# Reading a minibinder's interface with a lipid A palmitoyltransferase

The starting design is a 77-residue helical minibinder, modelled with its first and third helices lying against the target, a phospholipid:lipid A palmitoyltransferase from an unclassified Methylophilus. All structures and effects described here come from computer prediction, not from experiment.

Target: MKIYALIFITTFSLHAIAEPAGVETSAPDRLTDQTPRPETHDSWYGMLKNHLKDVWQKSDQTDLYVPLVTYHNRSMYSKEKIDSFNERPWGLGIGKSYRDANSNWDGYYVMAFKDSHDDWEPIIGYGHVKNLLGQASGLNAGLGLTAGFTARSDYNYKPLPVLLPIAAVGYDKVILNATYVPGTKGNGNVLFMWSTVAF

Starting binder: SEEEKRLLIKTFKMLMLMMILQNQFLDDPDNESVRNAMAEAIGDPDVDPDDKEGLYKKFMEKKEEILELYFYLLFSN

This is the structural model for those sequences.
């Protein structure tokens, strides 16, 4: 089964948090070498903890989450399989968030939506988007991640950890977000898009 | 900084590629093109792409390093 493809990023959480990965000889290694190890008080784990505290304490806006599209990669599935998928993820979510002085976005949320099999999928989580272009007022763009827990009917609603990368483009109070979940035949390979509207 | 933003984008692209390669390998480990791409992504010339277990182990170690860097870049200023 290809469930590990969907959990692909989320299985890093225990190992990556507890210990930096093995050696790397590229430019990223040099920046990673400057990162405190997980066992120290100044580790990136500590930075994550501070961000989680900050989003709880500093959130000054409420966000409506609107799922928009679940688009399955046509080159990875037969037409018959594609026709069986739900690509309209009806649902809603709500959360709290804030933007810092550099227009980075932090938030926490709860959402429920119709998944690819037209079953309700709840999710609760945290998101962080680092701003790369523009600023919160006006056009902006960034990259980030969301981490949390979901439950799916095809896994008997057992809690399933989720860690997904995010690409985001926003204008003022509206953000269009996208992630792509790589997978194998019959599972994954999905472009999922959602919008947030702050008020 | 602009250098950090450029590195974040590069790291994101590498992470997406490695996730795709991992899934392709697990679906068909006999695919030589996938194994060669995995070896290239690892960047260690001593990696043997025909040693499927060794390749996968080193690939997952490298992917964890890339993910750690992505995480660091996202949360640092």
């Amino acid at each position: 089964m290809k469930i590990y493809a969907l959990i692909f990023i989320t299985t890093f959480s225990l190992h990556a948090i507890a210990e930096p990965a093995g050696v790397e000889t590229s430019a990223p290694d040099r920046l990673t070498d400057q990162t405190p190890r997980p066992e120290t008080h100044d580790s990136w784990y500590g930075m994550l903890k501070n961000h989680l505290k900050d989003v709880w304490q500093k959130s000054d806006q409420t966000d409506l989450y609107v799922p928009l599209v679940t688009y399955h990669n046509r080159s990875m599935y037969s037409k018959e399989k594609i026709d069986s998928f739900n690509e309209r993820p009806w649902g809603l979510g709500i959360g709290k968030s804030y933007r810092d002085a550099n227009s980075n976005w932090d938030g926490y949320y709860v959402m429920a939506f119709k998944d690819s099999h037209d079953d309700w999928e709840p999710i609760i989580g945290y998101g962080h988007v680092k701003n790369l272009l523009g600023q919160a007022s006006g056009l902006n763009a960034g990259l980030g991640l969301t981490a949390g827990f979901t439950a799916r009917s095809d896994y008997n609603y057992k809690p399933l950890p989720v860690l997904l990368p995010i690409a985001a483009v926003g204008y003022d109070k509206v953000i269009l977000n996208a992630t792509y979940v790589p997978g194998t035949k019959g599972n994954g390979n999905v472009l999922f898009m959602w919008s947030t509207v702050a008020f | 900084s602009e250098e950090e933003k450029r590195l974040l984008i590069k790291t994101f692209k590498m992470l997406m590629l490695m996730m795709i390669l991992q899934n392709q390998f697990l679906d068909d480990p006999d695919n030589e093109s996938v194994r060669n791409a995995m070896a290239e992504a690892i960047g260690d010339p001593d990696v043997d792409p025909d040693d499927k277990e060794g390749l996968y182990k080193k690939f997952m170690e490298k992917k964890e390093e890339i993910l750690e860097l992505y995480f660091y870049l996202l949360f640092s200023n």

Binder helix 1 runs across the target from Leu132, past Leu143 and Pro165, to the loop around Gly183. Helix 3 sets aromatic side chains against target Trp44, Met47, Leu48 and Gly144, while the binder's last residues form backbone hydrogen bonds with target His128 and Lys130.

Each trial mutates the binder and is compared with the reference, the best design up to that point.

## Trial 1: Ile9 to Tyr, Leu26 to Phe, Leu74 to Met

Does this variant hold on to the target more tightly?

Result: Seemingly not; its predicted grip loosens greatly. In the reference, Ile9 touches target Leu132, Leu26 touches target Tyr4, and Leu74 rests on target Gly144 and Leu145. The variant cannot be placed reliably. Added bulk or altered shape may spoil the fit, but no single mutation can be blamed.

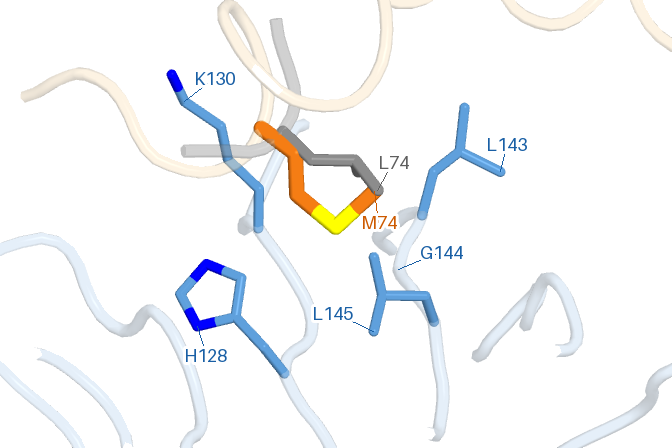
Leu74 to Met near target His128, Gly144 and Leu145, with the old side chain gray, the new one orange and target residues blue. Throughout, dashed lines are the polar contacts of just the one model drawn; the text goes by what most predictions agree on, which may be fewer bonds.

## Trial 2: Leu74 to Val

Relative to the reference, is this variant a tighter or a looser binder?

Result: Tighter, as predicted, and it becomes the reference. Valine keeps the backbone hydrogen bond to target His128 and the contacts with Gly144 and Leu145, and now also nestles against His128. The binder shifts, and its Asp27 gains a salt bridge to target Lys185. The shorter hydrophobic side chain may let it settle differently against these strands.

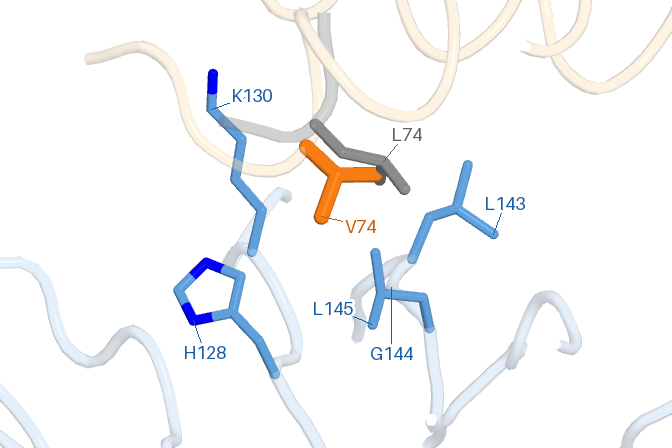
Leu74 to Val beside target His128, Gly144 and Leu145.

## Trial 3: Asn23 to Ser

Does this variant show enhanced affinity over the reference?

Result: No, computed affinity is comparable, and Asn23 stays. Serine keeps asparagine's hydrogen bond to target Asn189 and trades contact with Met76 for a hydrogen bond to the Gly183 backbone. Binder Asp27 loses its salt bridge, so gains and losses may cancel.

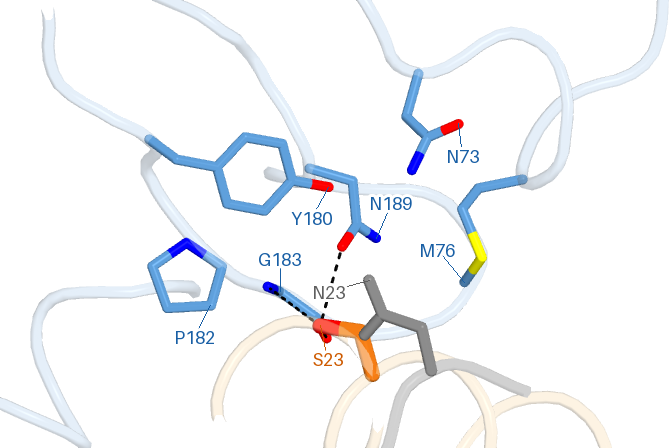
Asn23 to Ser among target Met76, Gly183 and Asn189.

## Trial 4: Phe75 to Tyr

What does this mutation do to the binder's affinity?

Result: It lowers predicted affinity sharply and is dropped. Phe75, at the end of helix 3, is surrounded by target Met47, Leu48, His51, Tyr126, His128 and Leu145. With tyrosine, no dependable pose emerges. The only addition is a hydroxyl, which probably lacks room or a hydrogen-bonding partner in this largely hydrophobic pocket.

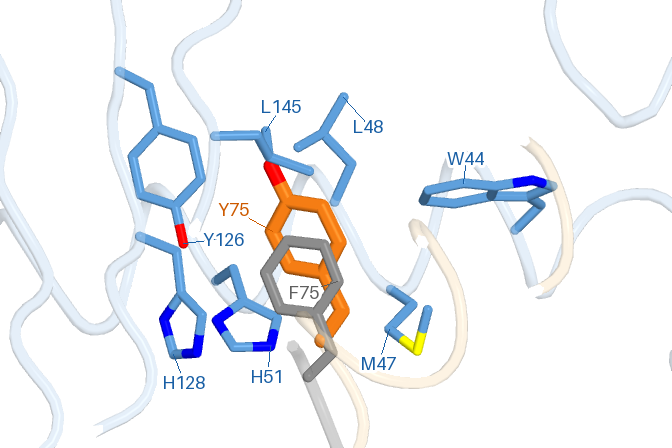
Phe75 to Tyr among target Met47, Leu48, His51, Tyr126, His128 and Leu145.

## Trial 5: Glu4 to Ala, Glu64 to Tyr, Glu68 to Lys

Would these mutations be a step backward?

Result: Yes, modelled binding worsens greatly, so the reference stands. Position 4 has no lasting contact either way, Tyr64 gains one with target His15, and Lys68 loses glutamate's slight touch on target Trp44. These small differences hardly explain the drop, though the binder also moves and becomes markedly less negative.

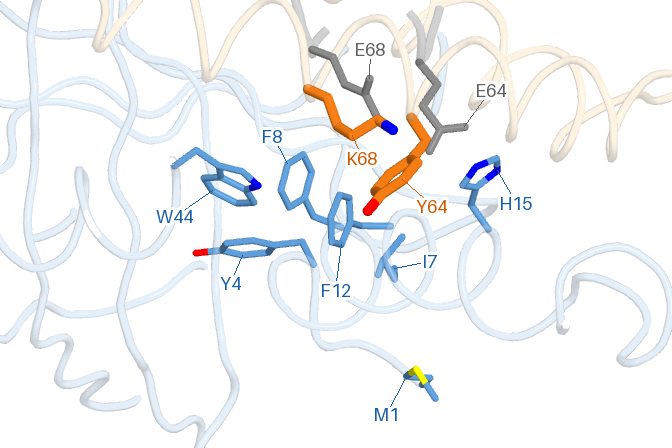
Glu64 to Tyr and Glu68 to Lys, with target His15 and Trp44.

## Trial 6: Tyr70 to Arg

Does this variant hold on to the target more tightly?

Result: Seemingly not; the computed grip is far looser, and Tyr70 stays. This helix 3 tyrosine lies against target Gly144 and Pro165 and hydrogen-bonds to the Gly144 backbone. Arginine yields no trustworthy pose. Glycine leaves the strand's surface exposed, which likely suits a flat ring better than a flexible, charged chain.

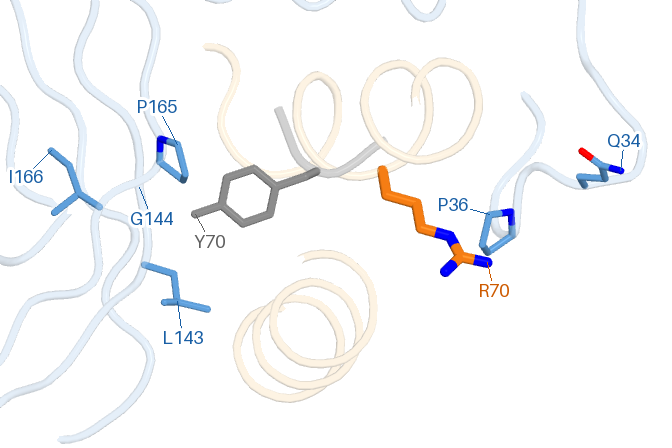
Tyr70 to Arg, laid onto the earlier design's pose, near target Gly144 and Pro165.

## Trial 7: Phe71 to Ile

Is this variant a tighter or a looser binder than the reference?

Result: Neither; predicted affinity roughly matches the reference, which is kept. Phe71 reaches target Trp44, Leu145 and Leu163, whereas isoleucine reaches only Trp44. Meanwhile binder Phe12 regains contact with target Pro165. A large ring appears dispensable at position 71.

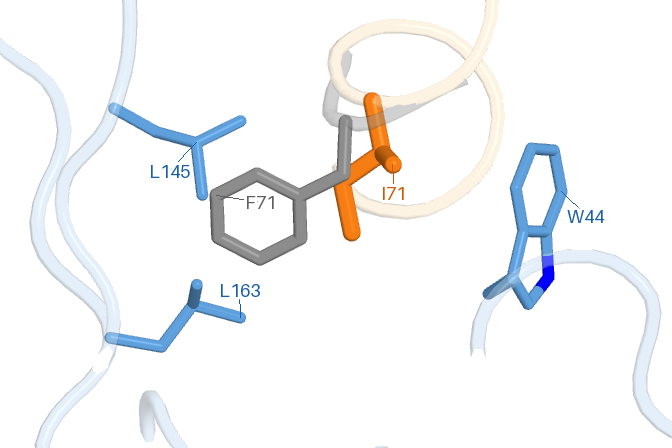
Phe71 to Ile beside target Trp44, Leu145 and Leu163.

## Trial 8: Gln22 to Arg, Asn23 to Ser, Phe71 to Val

Does this variant show enhanced affinity over the reference?

Result: Yes, modelled affinity is enhanced, and all three mutations carry forward. Position 22 makes no stable contact before or after. Ser23 hydrogen-bonds to the target Gly183 backbone in place of asparagine's contacts, and Val71 keeps target Trp44 and Leu145 but loses Leu163. Binder Phe12, Leu15 and Met19 now gather on target Pro165, which may explain the gain. Ser23 alone made little difference, and the other two are not tested singly.

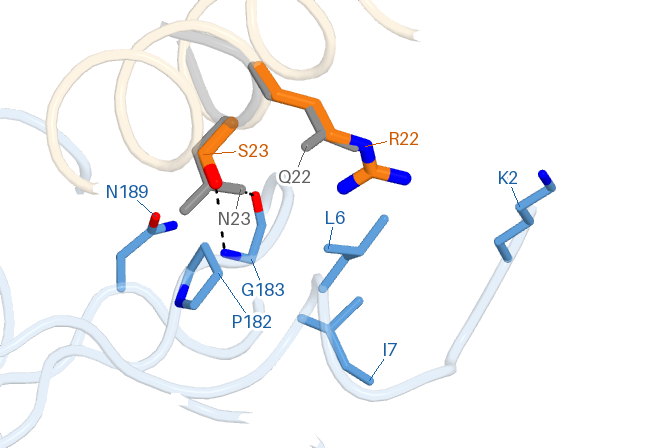
Asn23 to Ser and Gln22 to Arg, with the old binder laid onto the new pose, near target Pro182, Gly183 and Asn189.

## Trial 9: Lys5 to Leu, Leu7 to Asp, Met14 to Ser

What do these helix 1 mutations do to affinity?

Result: They lower it steeply in the prediction and are discarded. Leu5 touches target Leu132 just as lysine did, positions 7 and 14 have no persistent target contacts, and binder Ile9 slips off Leu132. Contacts explain little here. Aspartate and serine favor helices less than the residues they replace, so helix 1 may be destabilized.

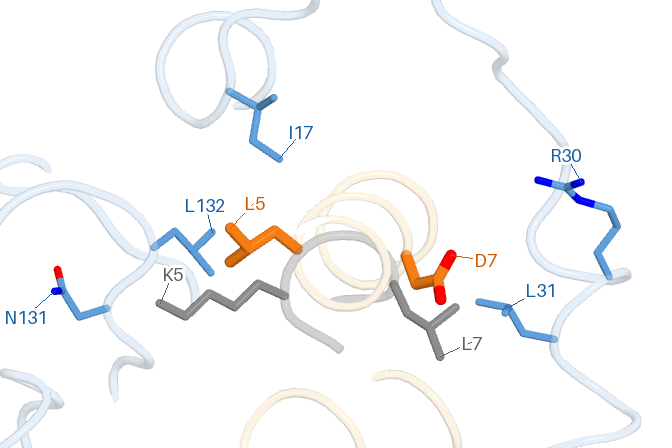
Lys5 to Leu and Leu7 to Asp, with target Leu31 and Leu132.

## Trial 10: Met16 to Ile, Asp50 to Asn, Val74 to Leu

Would these mutations be a step backward?

Result: No, they are a predicted step forward and give the new reference. Position 16 switches from the target's Phe12 to its Pro165. Position 50, in a loop, has no regular target contact. The restored Leu74 keeps the backbone bond to target His128 and still rests on Gly144 and Leu145.

Helix 1 also gains contacts with target Leu143, Ile166 and Tyr180, perhaps outweighing several lost by helix 3. The credit cannot be divided, and valine's earlier advantage at 74 may depend on the surrounding sequence.

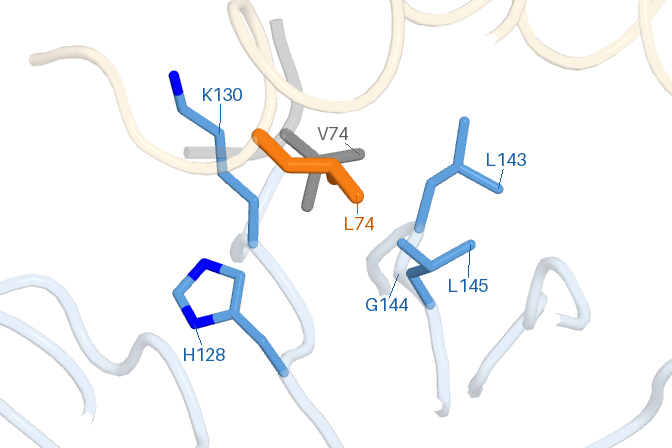
Val74 to Leu beside target His128, Gly144 and Leu145.

## Trial 11: Lys5 to Leu, Leu8 to Ile, Phe12 to Leu

Does this variant hold on to the target more tightly?

Result: Seemingly not; the modelled grip weakens greatly, and the reference stays. Positions 5 and 8 keep their partners. Leu12 retains target Leu143 and Pro165 but misses Ile166 and Ala167, which phenylalanine reaches. Binder Ile9 and Leu15 lose their contacts too. The missing ring is a plausible cause, though Leu5 appears in an earlier setback as well.

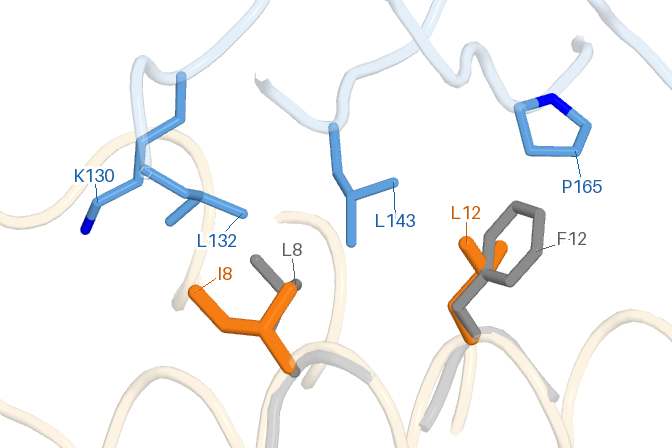
Phe12 to Leu and Leu8 to Ile, with the old binder laid onto the new pose, near target Lys130, Leu132, Leu143 and Pro165.

## Trial 12: Leu7 to Met, Phe12 to Leu, Tyr70 to Ile

Is this variant a tighter or a looser binder than the reference?

Result: Far looser by prediction, so it is set aside. No reliable pose is found. Leu7 has no firm contact to lose, but the other mutations remove two interface rings, along with the hydroxyl that can bond to the target Gly144 backbone. Hydrophobicity alone may not replace their shapes.

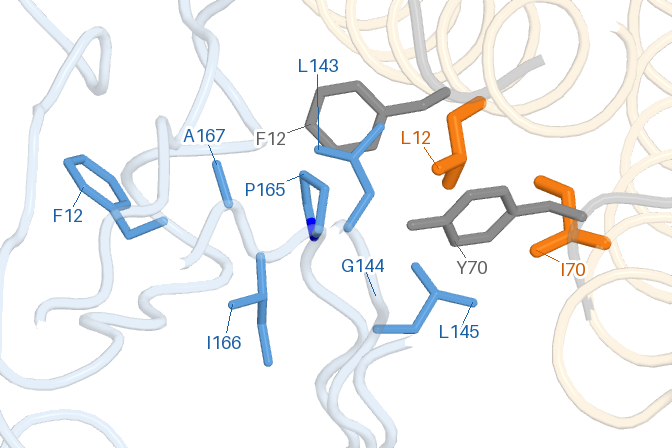
Phe12 to Leu and Tyr70 to Ile near target Leu143, Gly144, Leu145 and Pro165.

## Trial 13: Lys10 to Arg

Does this variant show enhanced affinity over the reference?

Result: No, expected affinity is comparable, and Lys10 stays. Arginine keeps the charge and reaches target Leu31, where lysine had no consistent partner. Binder Lys62 gains a salt bridge to target Asp29, while binder Leu8 leaves target Leu143. New contacts outside the main site seem to add little.

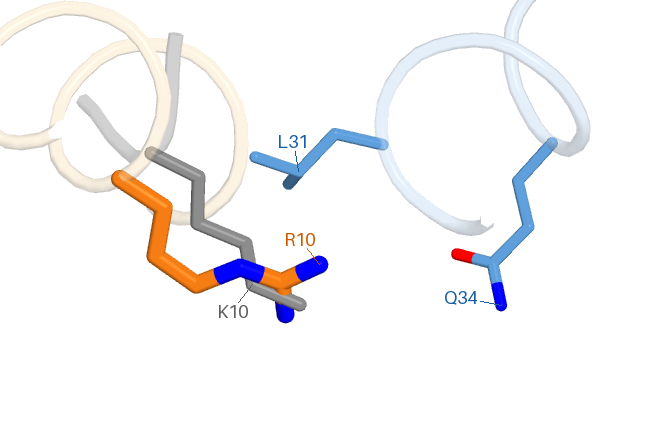
Lys10 to Arg beside target Leu31 and Gln34.

## Trial 14: Phe12 to Ser, Glu40 to Gln, Leu69 to Phe

What do these mutations do to affinity?

Result: They lower computed affinity and are not kept. Ser12 only grazes target Leu143, leaving most of phenylalanine's patch uncovered. Position 40 stays off the interface, and Phe69 loses leucine's faint contact with target Trp44. Position 12 is again suspect, but this drop is smaller than those involving Leu12, so side-chain size cannot be the whole story.

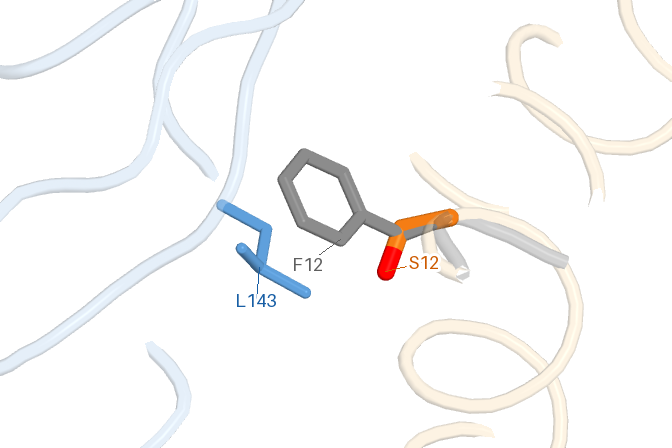
Phe12 to Ser, with the old binder laid onto the new pose, beside target Leu143.

## Trial 15: Glu65 to Met

Would this mutation be a step backward?

Result: No, the prediction is more like standing still, and Glu65 stays. Neither side chain holds a target contact from this helix 3 position, which probably explains the indifference. A new hydrogen bond from binder Ser76 to target Lys130 brings no clear benefit.

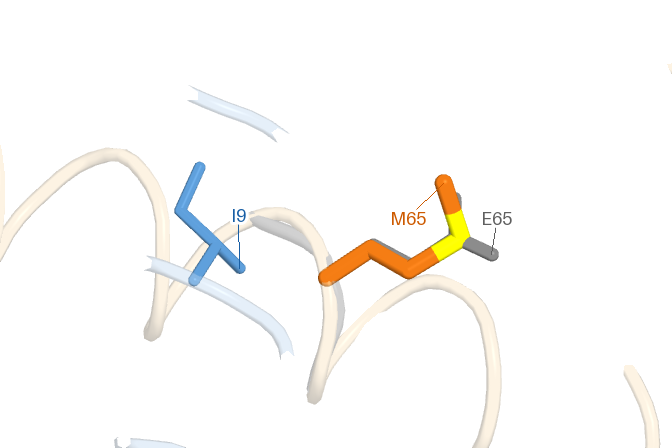
Glu65 to Met, with the old binder laid onto the new pose, near target Ile9.

## The final design

The best design comes from trial 10, with a confidently modelled interface and far better predicted binding than the start. It carries Met16 to Ile, Gln22 to Arg, Asn23 to Ser, Asp50 to Asn and Phe71 to Val.

Final binder: SEEEKRLLIKTFKMLILMMILRSQFLDDPDNESVRNAMAEAIGDPDVDPNDKEGLYKKFMEKKEEILELYVYLLFSN

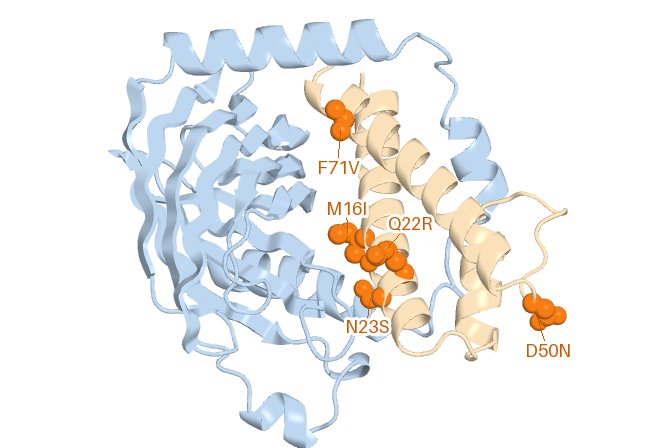
The final complex, with the target pale blue, the binder pale orange and side chains that differ from the start as orange spheres.

## What this target wants

The predictions favor a continuous hydrophobic face on binder helix 1. Leu8 and Ile9 cover target Leu132 and Leu143, while Phe12, Leu15, Ile16 and Met19 surround target Pro165. Phenylalanine looks preferable at 12, although it is only ever replaced alongside other mutations. A small polar residue at 23 can hydrogen-bond to target Gly183 and Asn189.

On binder helix 3, the clearest preferences are Tyr70 over target Gly144 and Phe75 against target Leu48, His51 and His128. Position 71 accepts smaller hydrophobic residues, and 74 takes leucine or valine. Backbone hydrogen bonds from binder residues 73, 74 and 76 hold this end to target His128 and Lys130.

The predictions argue against arginine at 70, an added hydroxyl at 75, and changing several peripheral residues on the assumption that they are harmless.